# Editing a minibinder against an ABM domain-containing protein

An arginine, long and positively charged, stands among the alanines, glutamates and histidines of a mostly helical patch on the target, a bacterial ABM domain-containing protein. A 77-residue minibinder meets this patch mainly through its first and third helices. All structures and changes in binding here are computed, not measured.

Target sequence: MPTTPATPPEPPYHAVIFTSLRTDVEDGYAEAAERMLALAAEQPGFLGVDSARTPGGLGITVSYWRDEESIAAWRAHAAHAETRGLGRREWYREFQVHVARVERAYRFAREHGAARFGGRDPDVS

Starting binder: SNLSEKFFASLAKLMLEGFRRVKEAKRRGLSKEEIQRIIDEYERKLEELRRENGADLEIVYEIPADYRRVAEKLKNS

Predicted complex (target, then binder):
């Protein structure tokens, strides 16, 4: 599972935002989630992923993609993985997916106790 | 099963080939009408592949329409 924020290249690119609420069913979920992320990382056009889930069951996974055609092709691979048990319905009470085009991005990272800034401030236009 | 690993790999491969053909056609300066014929050809292939494999999963029904939508955006960009 990723433990640091993804660092996609400069925009534009796309984000696929998967937001879900979990049920109490935990069997196999962590392994399946990790395998699904690994499959996505092998796809043409994959730029990175961020994922987090609260103990209460709300989870958000954002994957980053070069273009919409990469996302469309990934959908076929994801459908395959789901039929092989990596997307079991009993894990989720509900979920939604948003596909967004990223127009602007900026980042901050602290390095050796010093602050570092990069990208563009969306308020400076 | 009807929804084998080969079926899904074929769907992904066919979609990617269709997108590649549209981008190449744009690079060569083909008309939007000519590019649309390429789009229609690959949508038909995707629908045929789905039908021949007895695919009845809701998401598999959406794949040809997703292909068309994205390919048409490429044509018009």
């Amino acid at each position: 599972m990723p433990t640091t924020p993804a660092t996609p290249p400069e925009p534009p690119y796309h984000a696929v935002i998967f937001t879900s609420l979990r049920t109490d069913v935990e069997d196999g979920y962590a392994e399946a989630a990790e395998r699904m992320l690994a499959l996505a990382a092998e796809q043409p056009g994959f730029l990175g992923v961020d994922s987090a889930r609260t103990p209460g069951g709300l989870g958000i996974t954002v994957s980053y993609w070069r273009d919409e055609e990469s996302i469309a092709a990934w959908r076929a691979h994801a459908a395959h993985a789901e039929t092989r048990g990596l997307g079991r319905r009993e894990w989720y009470r509900e979920f939604q997916v948003h596909v967004a085009r990223v127009e602007r991005a900026y980042r901050f990272a602290r390095e050796h106790g010093a602050a570092r800034f990069g990208g563009r401030d969306p308020d400076v236009s | 099963s009807n929804l084998s690993e080969k079926f899904f790999a074929s769907l992904a491969k066919l979609m990617l080939e269709g997108f590649r053909r549209v981008k190449e056609a744009k690079r060569r300066g083909l008309s939007k009408e000519e590019i649309q014929r390429i789009i229609d050809e690959y949508e038909r292939k995707l629908e045929e592949l789905r039908r021949e494999n007895g695919a009845d999963l809701e998401i598999v029904y959406e794949i040809p329409a997703d292909y068309r939508r994205v390919a048409e955006k490429l044509k018009n960009s």

Each mutant is made from and compared with the reference, meaning the best design so far. Edits are always to the binder.

## F19→S

F19, on helix 1, rests against the target's E69 and A72. If it becomes serine, does binding go down?

Yes, predicted binding drops sharply, and F19 stays. The mutant has no reliable placement on the target, probably because a small polar side chain cannot fill the ring's space.

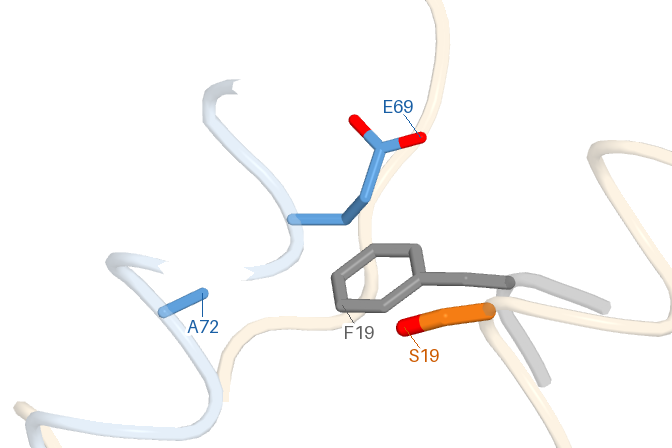
F19→S overlaid on the reference pose, with the old side chain gray, the new one orange and target residues E69 and A72 blue. Each close-up shows one of several predicted models, with close polar atoms joined by dashes; the text goes by what most predictions agree on, which may be fewer bonds.

## L16→W

L16, on helix 1, touches the target's A73. Could tryptophan be a favourable change?

Yes, it is predicted to be highly favourable, and this mutant becomes the reference. W16 keeps A73 and reaches the target's P44, E69 and S70. Elsewhere, binder M15 gains target A73, while binder I59 loses target R75. The broad indole ring likely covers surface that leucine cannot reach.

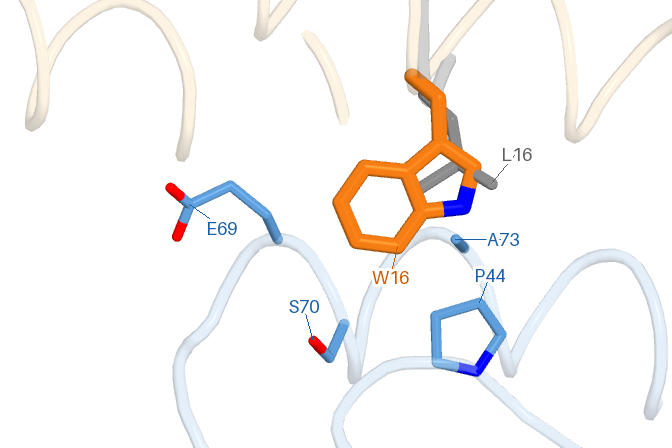
L16→W with target residues P44, E69, S70 and A73.

## D66→Q

D66, on helix 3, lies against the target's R75 and forms a salt bridge with it. Does glutamine impair binding?

No, modelled binding is left about intact, and the reference keeps D66. Q66 gives up the charge pair but touches the target's A72 and R75. Either the bridge adds little or the new contact makes up for it.

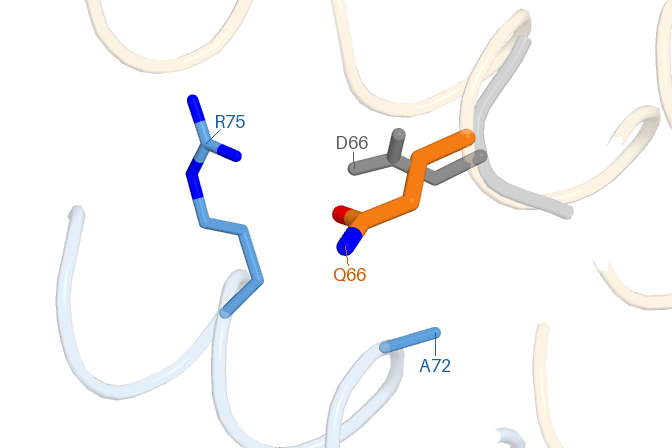
D66→Q with target residues A72 and R75.

## L74→G

L74, on helix 3, leans on the target's E69. Does glycine reduce affinity?

Yes, computed affinity seems to decrease greatly, so L74 remains. No dependable bound arrangement emerges. Glycine removes the side chain that meets E69 and tends to loosen helices, and either effect could be responsible.

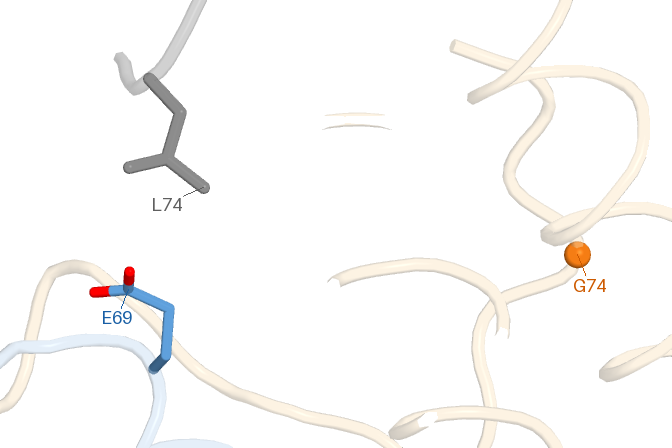
L74→G overlaid on the reference pose, with target residue E69.

## E5→M

E5, early in helix 1, contacts the target's H80. How does methionine rate as a replacement?

Harmful to predicted binding, most likely, and the edit is dropped. M5 still touches H80, so the contacts do not explain the loss. An acidic side chain may better suit the neighbouring histidine or the start of a helix.

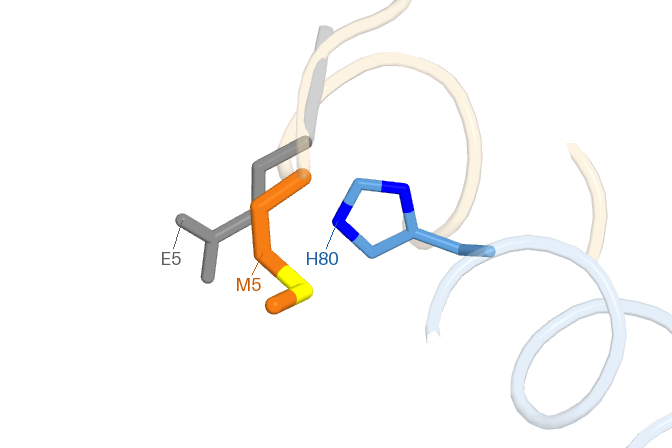
E5→M with target residue H80.

## M15→V

M15, on helix 1, spans the target's A72 and A73. What happens to binding with valine here?

Predicted binding decreases, and M15 is retained. V15 reaches only A73, although binder K23 picks up packing against target E69. Short, branched valine probably covers the alanines less well than flexible methionine, and it is less at home in a helix.

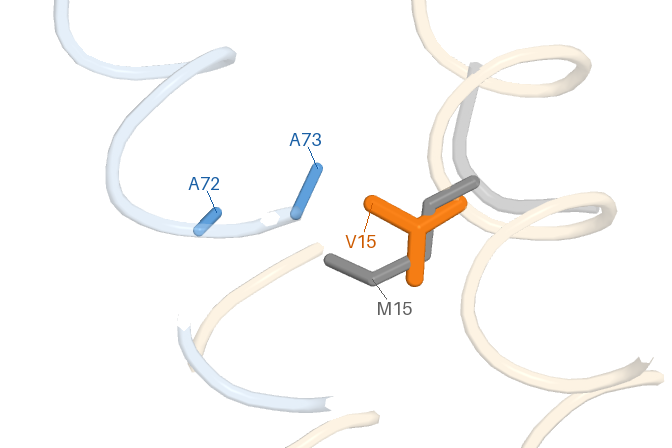
M15→V with target residues A72 and A73.

## F8→M

F8, on helix 1, lies over the target's A79, H80 and T83. If methionine goes in, does binding go down?

Yes, it drops in the prediction, and the reference stands. M8 touches the target's H77 and H80 instead. Binder S4 gains target R84 and binder F7 gains H80, while binder E5 loses H80. The flat ring may seat this end of the helix better than a flexible chain does.

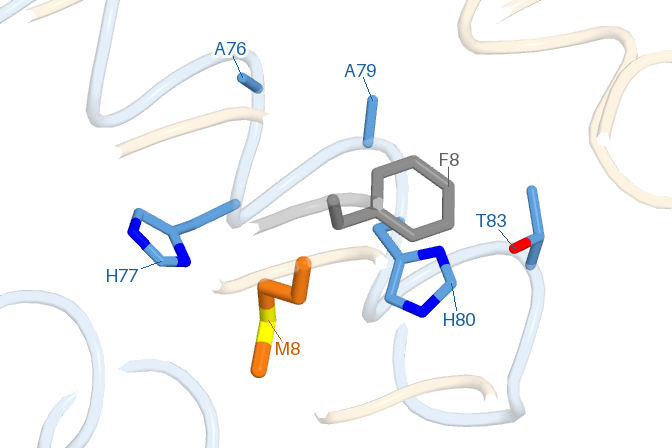
F8→M with target residues A76, H77, A79, H80 and T83.

## Y67→W

Y67, on helix 3, makes no consistent contact with the target. Would tryptophan be favourable for binding?

Yes, the prediction is favourable, and W67 joins W16 in the reference. W67 has no lasting target contact either, so the interface offers no direct explanation. The larger ring might improve packing within the binder.

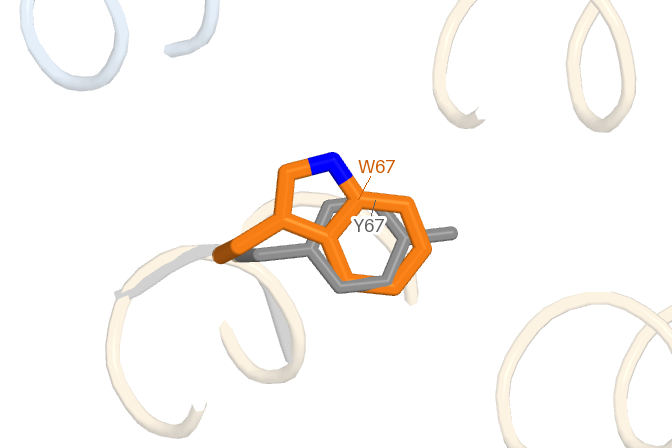
Y67→W, with no target residue near enough to draw.

## L74→H

L74 sets its hydrocarbon side chain against the target's E69. Does histidine impair binding?

Yes, predicted binding is severely impaired, and leucine stays. As with glycine, the binder cannot be placed with confidence. Since a polar ring and the absence of a side chain both fare badly, leucine's shape and nonpolar character probably matter, whether to the interface or to the binder's fold.

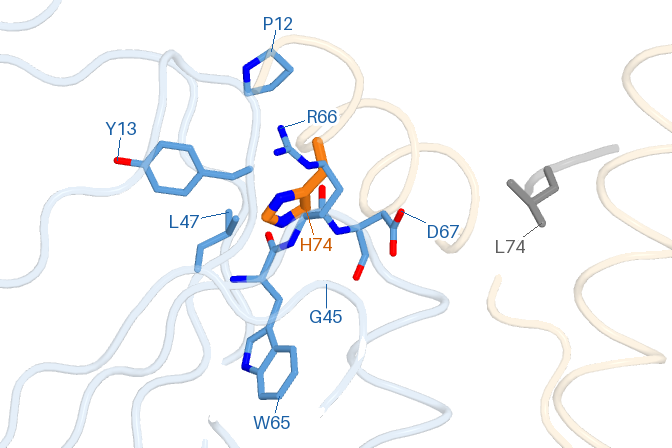
L74→H overlaid on the reference pose, with target residues P12, Y13, G45, L47, W65, R66 and D67.

## V70→H

V70, on helix 3, nestles against the target's E68 and E69. Does histidine reduce affinity?

Yes, modelled affinity seems to fall steeply, and V70 is kept. H70 hydrogen-bonds to E68 and touches both it and the target's A72, but loses E69. Binder D66 also gains contact with target R75. The hydrogen bond apparently cannot pay for putting a bulky polar ring where a compact nonpolar group fits.

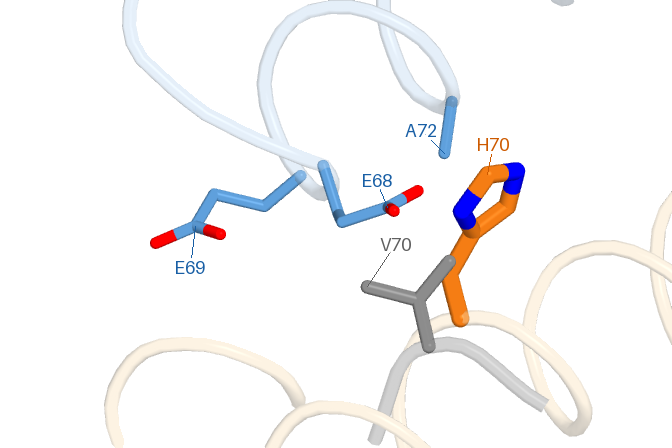
V70→H with target residues E68, E69 and A72.

## F8→Y

In the present reference, F8 touches the target's A79 and H80. How does tyrosine rate here?

Most likely harmful, by the prediction, so F8 remains. Y8 keeps H80 but trades A79 for the target's A76 and H77, and binder E5 loses H80. The added hydroxyl may nudge the ring into a less useful position in this design.

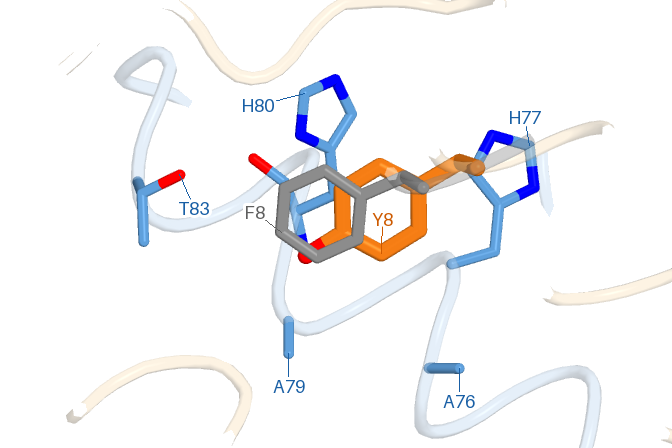
F8→Y with target residues A76, H77, A79, H80 and T83.

## K23→A

K23, on helix 1, runs alongside the target's E69 and forms a salt bridge with it. What happens to binding with alanine?

Computed binding decreases greatly, and the lysine stays. A23 makes no sustained contact with the target. A salt bridge appears between binder E62 and target R75 without rescuing the mutant. With nonpolar binder groups crowding around it, E69 probably depends on having a positive partner.

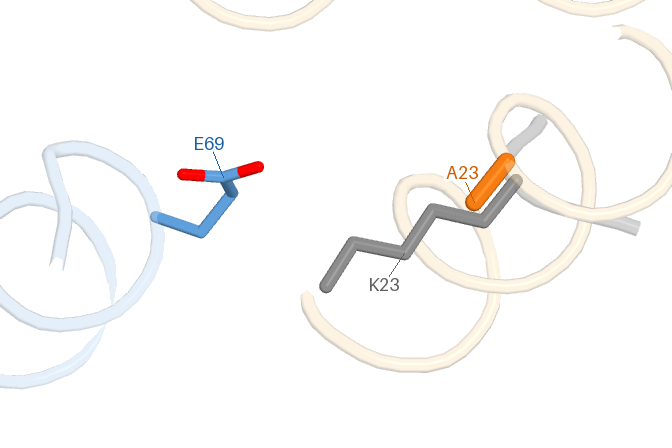
K23→A with target residue E69.

## P64→I

P64 sits within helix 3, without a regular contact on the target. If it becomes isoleucine, does binding go down?

No, predicted binding goes up, and I64 is carried forward with W16 and W67. I64 has no regular target contact itself, but binder E62 gains a salt bridge to target R75, and binder I63 now rests on that arginine. Binder M15 loses target A73. Proline interrupts a helix's backbone hydrogen bonds, so replacing it may position its neighbours better.

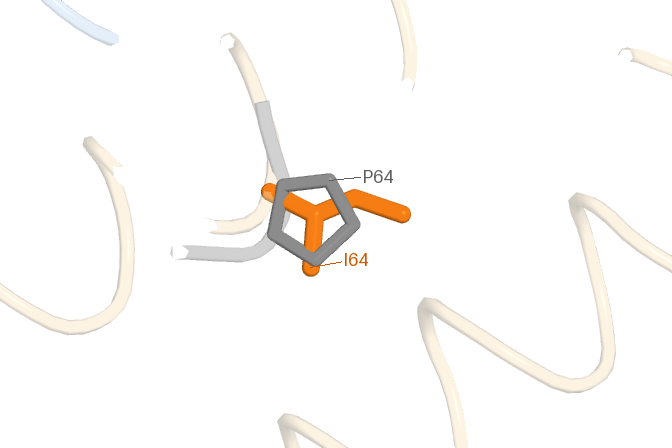
P64→I, with no target residue near enough to draw.

## W16→R

W16 covers the target's P44, E69, S70 and A73. Is arginine a favourable change?

No, it is predicted to be unfavourable, and W16 remains. R16 hydrogen-bonds to the target's Q43 and H77 and keeps P44 and A73, but lets go of E69 and S70. Its length and polar bonds seem an incomplete substitute for a broad ring.

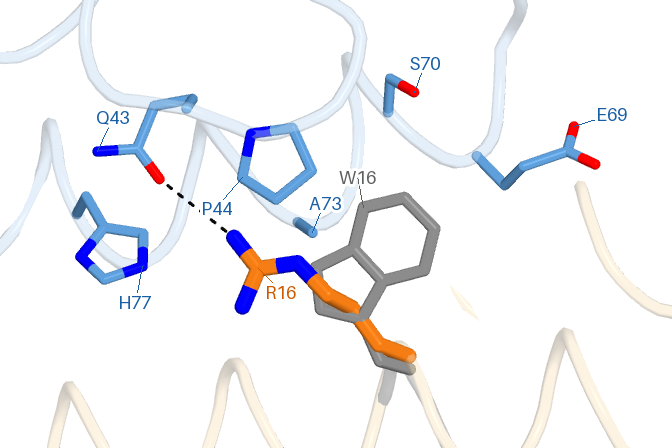
W16→R with target residues Q43, P44, E69, S70, A73 and H77.

## I63→F

I63, on helix 3, sits against the target's R75 and A76. Does phenylalanine impair binding?

Yes, modelled binding is badly impaired, and I63 is retained. F63 keeps both contacts and adds the target's A79, so lost contacts are not the explanation. The rigid ring may be too bulky to let the helices settle together.

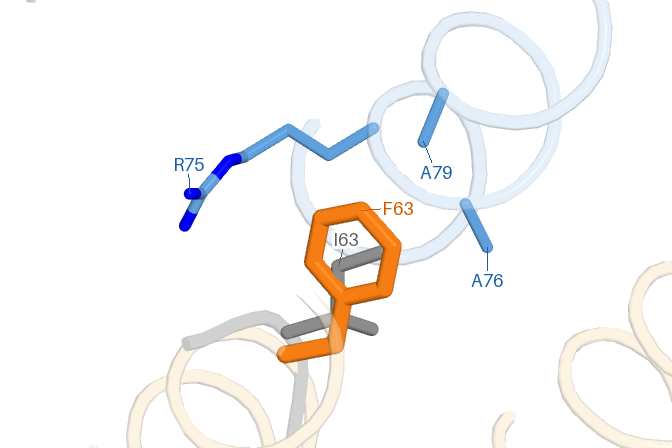
I63→F with target residues R75, A76 and A79.

## W16→L

W16 stretches from the target's loop residue P44 to its helical E69, S70 and A73. Does restoring the original leucine reduce affinity?

Yes, predicted affinity seems to decrease a great deal, so tryptophan stays. L16 touches only A73, as it does in the starting binder. The wider coverage appears to matter even with I64 and W67 present.

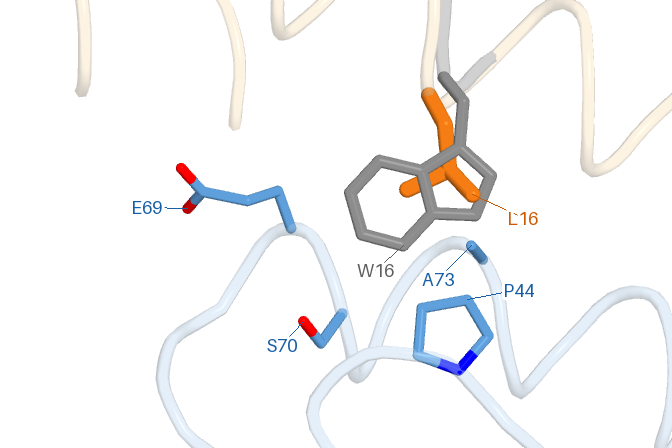
W16→L with target residues P44, E69, S70 and A73.

## F8→Y alongside I64

F8 still meets the target's A79 and H80. How does tyrosine rate now that the reference carries I64?

Neutral for predicted binding, most likely, and the reference keeps F8. This time Y8 holds the same contacts as phenylalanine. Given its earlier loss, the hydroxyl seems tolerable when the ring keeps its seat, which may depend on the rest of the binder.

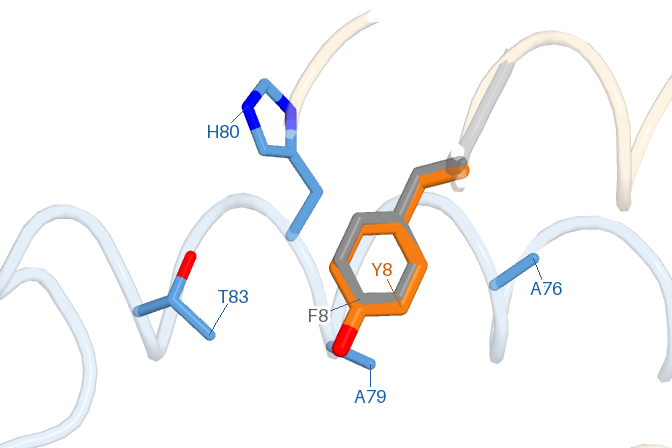
F8→Y with target residues A76, A79, H80 and T83.

## L16→W/P64→I/Y67→W

Which design comes out best overall?

The binder carrying L16→W/P64→I/Y67→W is predicted to bind far better than the starting design, and its interface is modelled with confidence.

Final binder: SNLSEKFFASLAKLMWEGFRRVKEAKRRGLSKEEIQRIIDEYERKLEELRRENGADLEIVYEIIADWRRVAEKLKNS

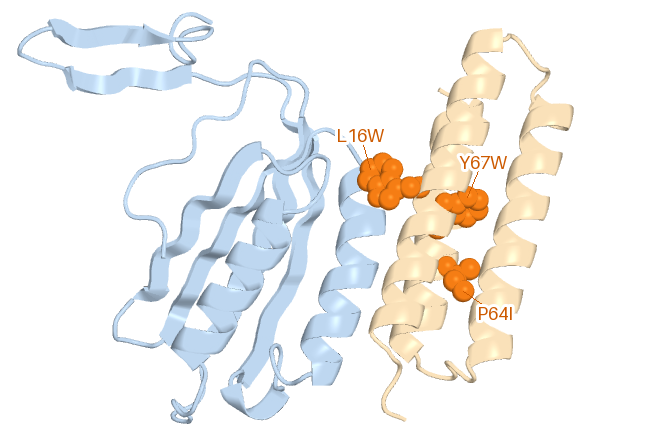
The whole final complex, with the target pale blue, the binder pale orange and the side chains that differ from the start as orange spheres.

## What does this target want from a binder?

The predictions favour nonpolar packing around the target's E69, A72 and A73, together with a positive partner for E69. On binder helix 1, that means a broad tryptophan at 16, phenylalanine at 19, a long methionine at 15 and lysine at 23. On helix 3, they favour aliphatic side chains: V70 against target E68 and E69, L74 against E69, and I63 against target R75 and A76.

Near the target's H80, they favour binder E5 and F8, with tyrosine at 8 a tie at best. Binder R69 and K73 pair with target E68, though no mutant tests them, while the charge of binder D66 appears dispensable. Binder I64 and W67 help without consistent target contacts, possibly by supporting the fold.

The predictions argue against shrinking binder positions 15, 16, 19 or 74, removing the lysine at 23, or placing histidine at 70 or 74, phenylalanine at 63 or methionine at 5 or 8. In these models, an added hydrogen bond or contact is a poor trade for a side chain that already fits.